Nanobody substitutions against a cyanobacterial DUF433 protein

The target is a DUF433 domain-containing protein from unclassified Cyanobacteriota: MNPIETPTQPLSPIALAKTISDLPSIELAAFQEALLTYMIQKTPGVCGGDACIRHTRIPVWLIISFLQNGLNQTDLLRNYPGLTAFDLSITQLYYSLHRQEIDELIIANNLEDLPPTIETIELSHTWRWTDVTTSTP

The starting binder is a 116-residue nanobody: QVQLQESGGGLVQAGGSLRLSCAASGNVSSIRFNGWYRQAPGKEREFVAGIVRDYTIYADSVKGRFTISRDNAKNTVYLQMNSLKPEDTAVYYCAANSRSSNKKYWGQGTQVTVSS

Numbering is sequential along each chain, not by an antibody scheme. The target site is largely helical, mixing hydrophobic residues (Trp61, Leu62, Phe66, Leu71, Leu114) with polar and charged ones (Asn69, Arg78, Asn79, Asn110, Glu112, Asp113). All structures and binding outcomes here are computed rather than measured. Each variant is compared with the baseline, the best design so far.

Q: The starting nanobody has no reliable placement on the target, so its contacts are unknown. What do Y55G in CDR2 and N102G in CDR3 do?

A: Predicted binding is reduced. Glycine removes side chains and loosens loops, but with neither design reliably placed, no contacts explain the result.

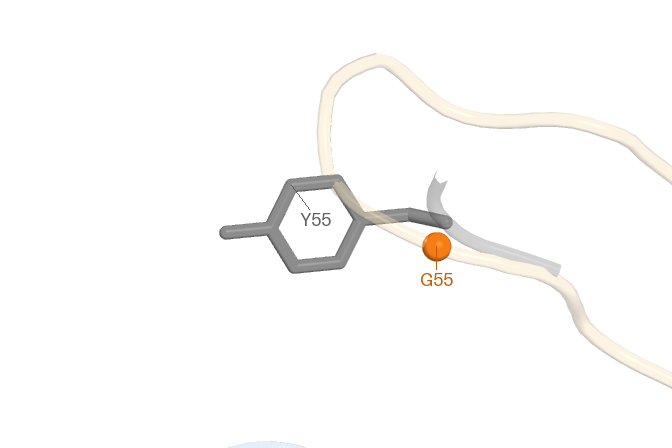
Y55G, with the old binder laid onto the new pose, the old side chain gray and the new residue orange; target residues, blue in other close-ups, are too distant to draw. These views use one predicted model apiece and draw its polar contacts as dashes; the text follows the consensus of the predictions, so the two can differ.

Q: Again from the start, what follows from replacing two arginines, through R32Q in CDR1 and R53Y in CDR2?

A: The pair is predicted to diminish binding. It removes positive charge, but placement remains uncertain, and so does the cause.

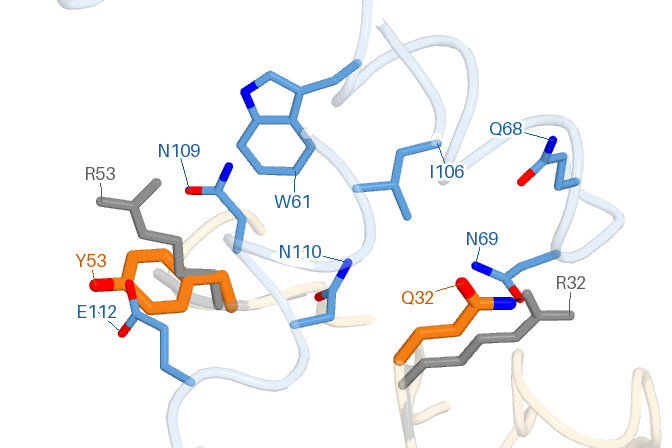
R32Q and R53Y, with target residues including Trp61, Asn69, Asn110 and Glu112.

Q: How does the starting design respond to R32Y in CDR1 with G50Q in CDR2?

A: Predicted binding is greatly improved, and this variant becomes the baseline. It has a defined pose, with Tyr32 against target Asn110, while Gln50 lies on target Phe66 and Leu71 and hydrogen-bonds to Asn69. Glutamine plausibly fills space that glycine leaves empty, though either substitution could drive the gain.

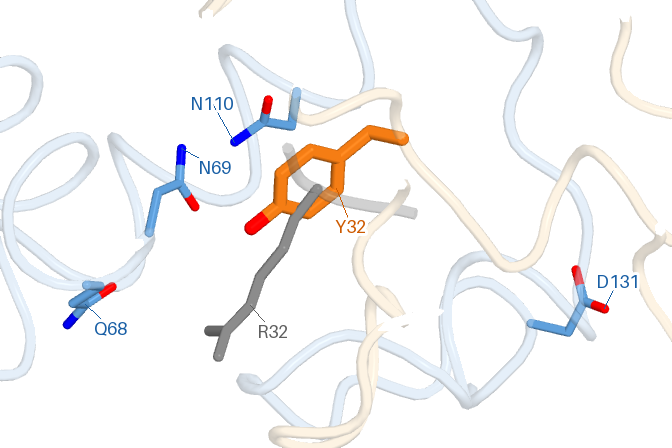
R32Y with target Gln68, Asn69, Asn110 and Asp131.

Q: In CDR1, Ser29 grazes target Leu114 and Tyr32 rests on target Asn110. What do S29R and Y32N do?

A: The modelled interface improves, and both are carried forward. Arg29 hydrogen-bonds to target Thr120 and the Pro115 backbone, while Asn32 keeps the Asn110 contact. Arginine's longer reach may help, but its effect is not isolated.

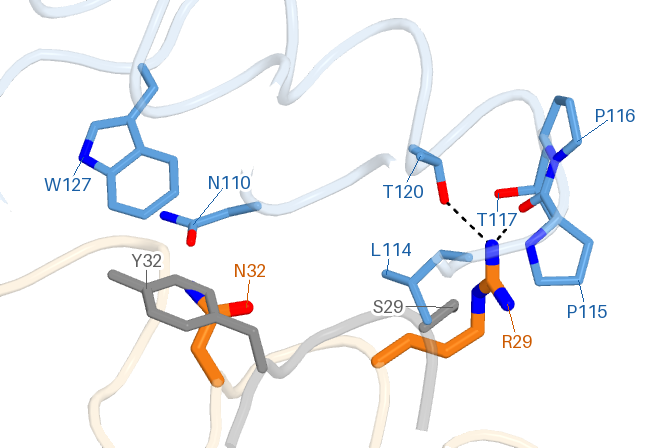
S29R and Y32N, with target residues including Asn110, Leu114, Pro115 and Thr120.

Q: Binder Tyr55 lies against target Trp61 and Leu62. What is the effect of Y55L?

A: Predicted binding is sharply reduced, and the nanobody can no longer be placed with confidence. Hydrophobicity alone seems insufficient here, perhaps because branched leucine cannot reproduce a flat aromatic face.

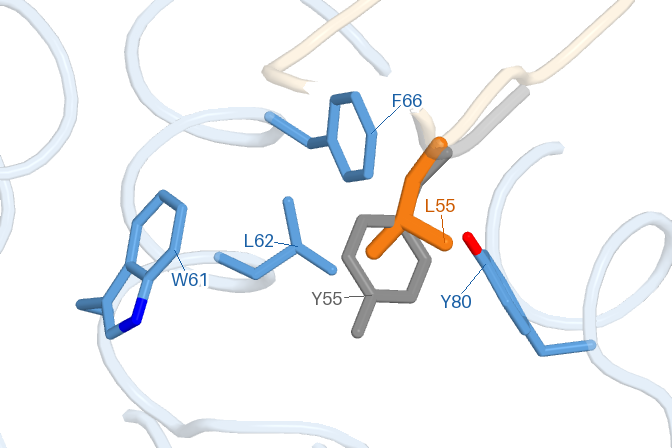
Y55L with target Trp61, Leu62, Phe66 and Tyr80.

Q: Binder Asn32 touches target Asn110, while Asp54 in CDR2 has no consistent partner. What happens with N32Y and D54N?

A: The modelled interface deteriorates. Tyr32 still meets Asn110 and Asn54 finds no steady contact, but the binder shifts and its Ile57 loses target Tyr80. The bulkier tyrosine may disturb the seating, though D54N could contribute.

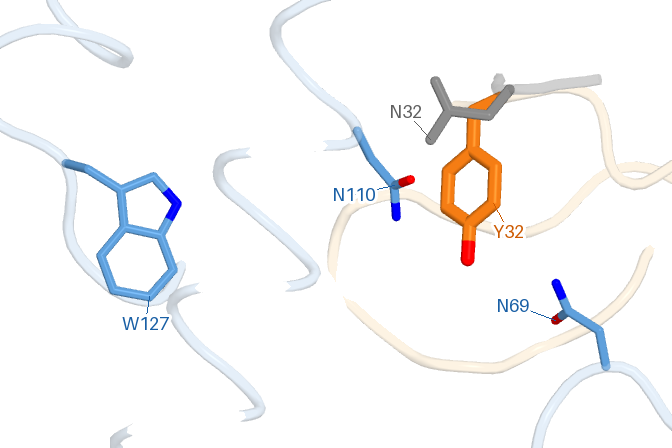
N32Y with target Asn69, Asn110 and Trp127.

Q: Val52 in CDR2 nestles among target Trp61, Leu62, Ser65 and Phe66. How does V52A fare, together with D54N at the unengaged Asp54?

A: Predicted binding is reduced. Ala52 reaches only Phe66, Asn54 stays unengaged, and the pose moves. Lost hydrophobic packing probably outweighs a new hydrogen bond from binder Asn32 to target Asn110.

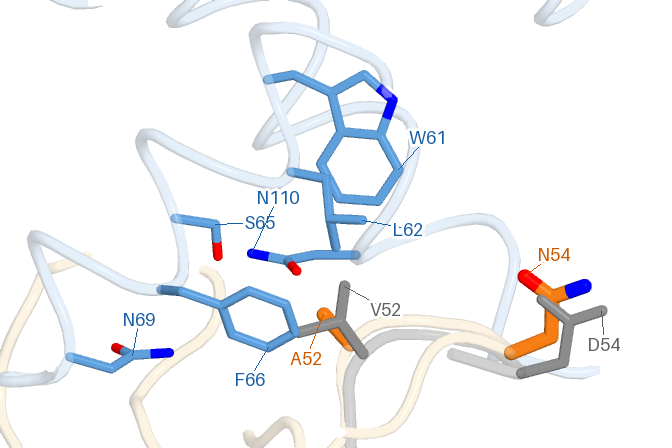
V52A and D54N, with target residues including Trp61, Leu62, Ser65 and Phe66.

Q: Ile57 in CDR2 contacts target Phe66, Leu71, Leu76, Asn79 and Tyr80. What does I57D do?

A: It is predicted to diminish binding severely, leaving no dependable pose. A likely reason is the cost of stripping water from a carboxylate to bury it in this mostly nonpolar pocket.

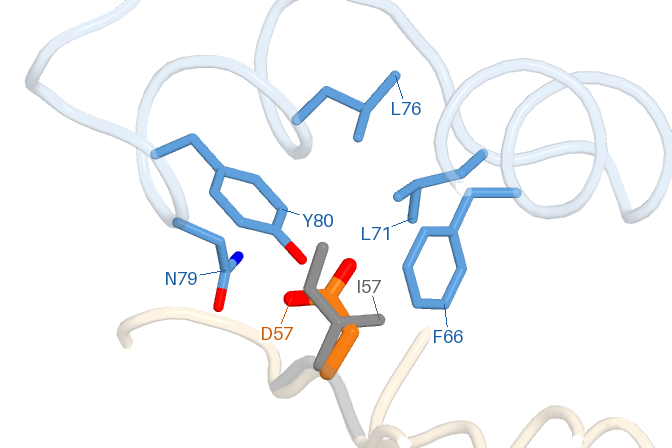
I57D laid onto the earlier design's pose, with target Phe66, Leu71, Leu76, Asn79 and Tyr80.

Q: Neither Phe33 in CDR1 nor Asp54 in CDR2 steadily touches the target. What comes of F33V with D54N?

A: Predicted binding is essentially unchanged, and the baseline stays. Neither new residue engages, but the pose adjusts. Binder Gln50 gains packing and a hydrogen bond with target Asn69 while losing Leu71, and binder Asn102 meets target Gln68. Binder Asn32 leaves target Asn110, and binder Asn97 loses its hydrogen bond to Asn69. These exchanges may cancel, and the result hints that D54N is not the main cause of the earlier declines.

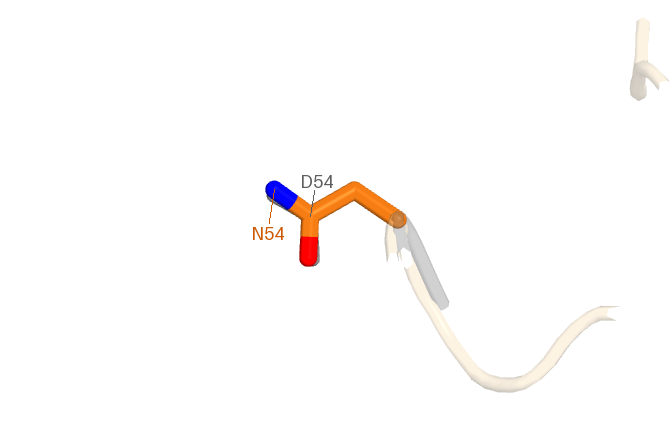
D54N, with no target residue near enough to draw.

Q: Tyr58 in CDR2 hydrogen-bonds through its backbone to target Asn79, and Asn102 in CDR3 has no lasting contact. What about Y58W with N102P?

A: The modelled interface deteriorates. The binder moves, although Trp58 keeps the backbone bond and Pro102 has no steady partner. These contacts do not explain the decline.

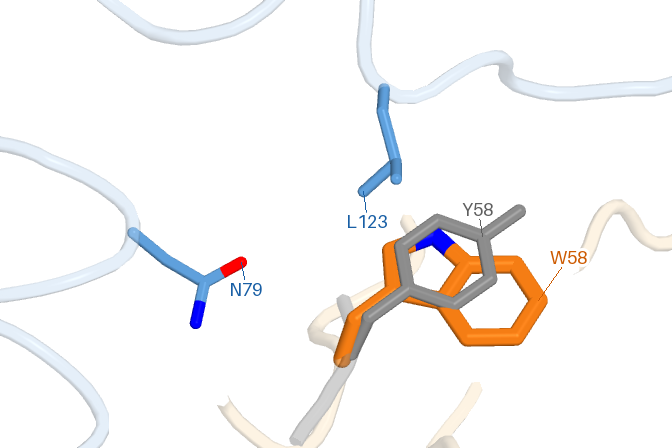
Y58W, with the old binder laid onto the new pose, beside target Asn79 and Leu123.

Q: With binder Tyr55 resting on target Trp61 and Leu62, what does Y55M do?

A: Predicted binding is reduced. In a shifted pose, Met55 holds Leu62 but loses Trp61. Flexible methionine may adapt more readily than leucine, yet apparently cannot replace the ring.

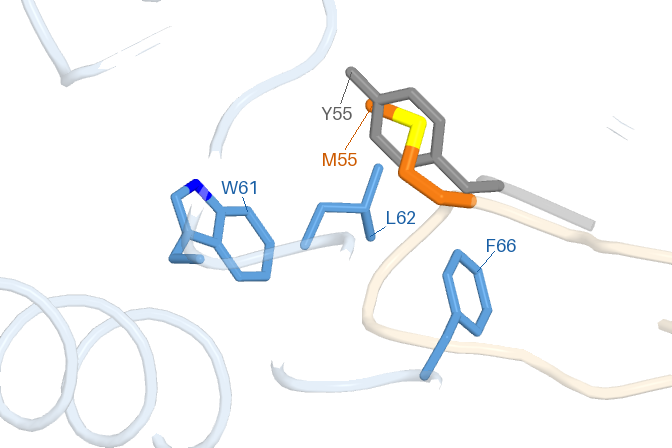
Y55M with target Trp61, Leu62 and Phe66.

Q: Binder Ile57 sits among target Phe66, Leu71, Leu76, Asn79 and Tyr80. What is the effect of I57V?

A: It is predicted to boost binding and joins the baseline. Val57 retains Phe66, Leu71 and Asn79 but gives up Leu76 and Tyr80 as the pose shifts. Valine is one carbon smaller and, unlike aspartate, still nonpolar, which may let the binder settle more comfortably. The contacts alone do not account for the gain.

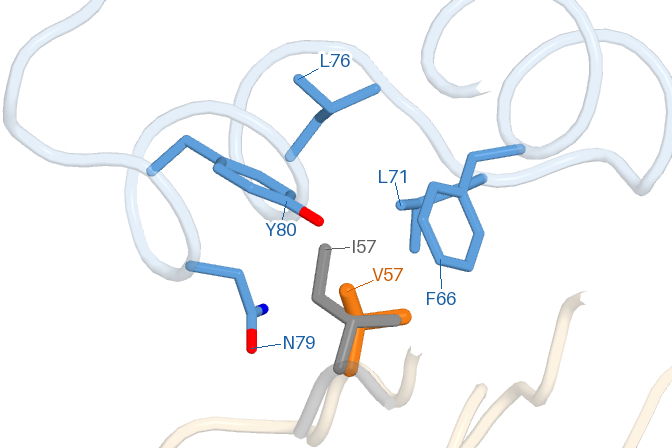
I57V with target Phe66, Leu71, Leu76, Asn79 and Tyr80.

Q: Binder Tyr55 now touches target Phe66 as well as Trp61 and Leu62. How does Y55K fare?

A: Predicted binding is reduced. Lys55 keeps Leu62 and Phe66 but misses Trp61, again suggesting that the ring matters. Elsewhere, target Asp113 gains a salt bridge with binder Arg53 and loses its packing with binder Asn72.

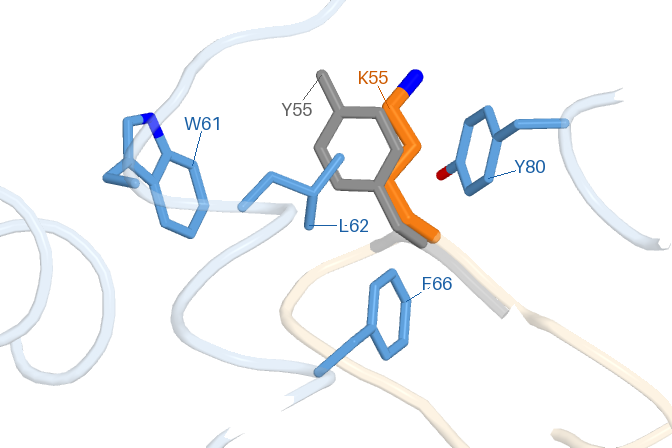
Y55K with target Trp61, Leu62, Phe66 and Tyr80.

Q: Binder Gln50 lies on target Phe66 and Leu71 and hydrogen-bonds to the Asn69 backbone, while binder Tyr55 covers target Trp61, Leu62 and Phe66. What do Q50H and Y55A do?

A: The modelled interface deteriorates. His50 touches Phe66, Asn69 and Leu71 without the hydrogen bond, and Ala55 loses Trp61. The pose also shifts, costing binder Asp60 its packing and Lys63 its hydrogen bond with target Arg78. Either substitution could be responsible.

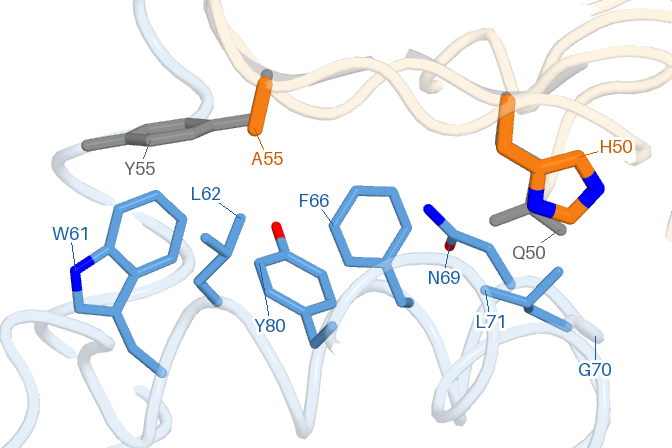
Q50H and Y55A, with target residues including Trp61, Phe66, Asn69 and Leu71.

Q: Binder Arg29 leans on target Leu114 and hydrogen-bonds to the Pro115 backbone, and binder Asn32 meets target Asn110. What follows from R29N with N32T?

A: Predicted binding is about the same, so the baseline stands. Asn29 keeps Leu114 without the hydrogen bond, and Thr32 only brushes target Asn110 and Asp113. This part of CDR1 appears tolerant, so arginine's reach is probably not essential.

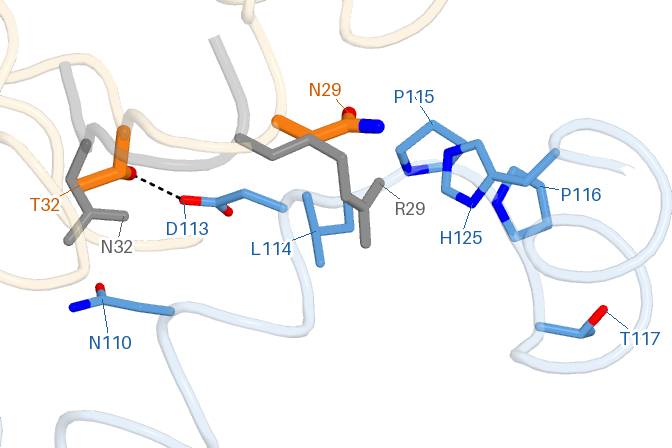
R29N and N32T, with target residues including Asn110, Asp113, Leu114 and Pro115.

Q: In CDR2, Ile51 makes glancing contact with target Asn69, and Tyr55 rests on target Trp61, Leu62 and Phe66. What happens with I51E and Y55R?

A: Predicted binding is greatly reduced, and the placement becomes unreliable. Arginine brings charge to a hydrophobic patch, and glutamate might unsettle the nanobody's own packing, but their effects cannot be separated.

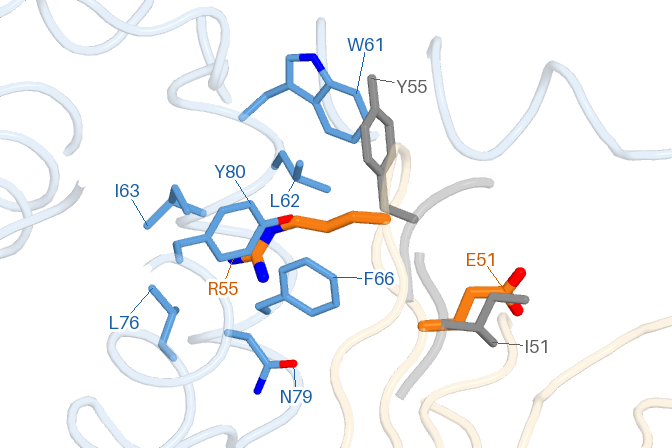
I51E and Y55R laid onto the earlier design's pose, with target residues including Trp61, Leu62 and Phe66.

The best design is the I57V variant, which differs from the start by S29R, R32N, G50Q and I57V. It has a confidently modelled interface and greatly improved predicted binding: QVQLQESGGGLVQAGGSLRLSCAASGNVRSINFNGWYRQAPGKEREFVAQIVRDYTVYADSVKGRFTISRDNAKNTVYLQMNSLKPEDTAVYYCAANSRSSNKKYWGQGTQVTVSS

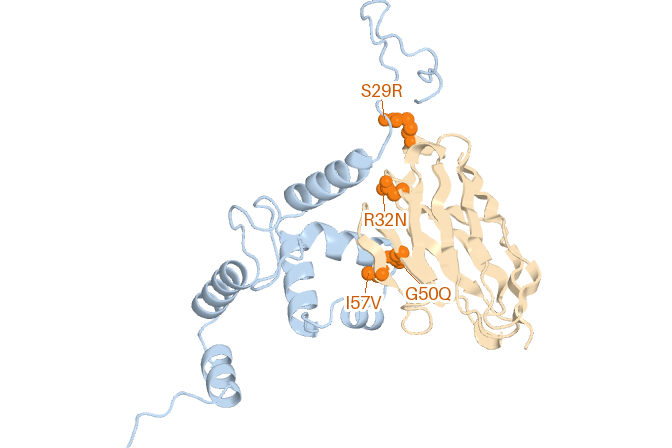
The whole final complex, with the target pale blue, the binder pale orange and side chains that differ from the start as orange spheres.

The predictions favor a binder whose CDR2 covers the target's hydrophobic patch of Trp61, Leu62, Phe66 and Leu71. That means a glutamine at 50 that both packs and hydrogen-bonds, compact nonpolar valines at 52 and 57, and the tyrosine ring at 55 against Trp61.

Polar contacts surround this core in the model, though they are not tested individually. Binder Asn34, Tyr37 and Asn97 hydrogen-bond to target Asn69, and binder Arg53, Asp60 and Arg70 form salt bridges with target Glu112, Arg78 and Asp113, respectively. Binder positions 29 and 32 accept more than one pair of polar side chains. The predictions argue against non-aromatic replacements at 55, charge at 57 and, less certainly, a smaller side chain at 52 or charge at 51.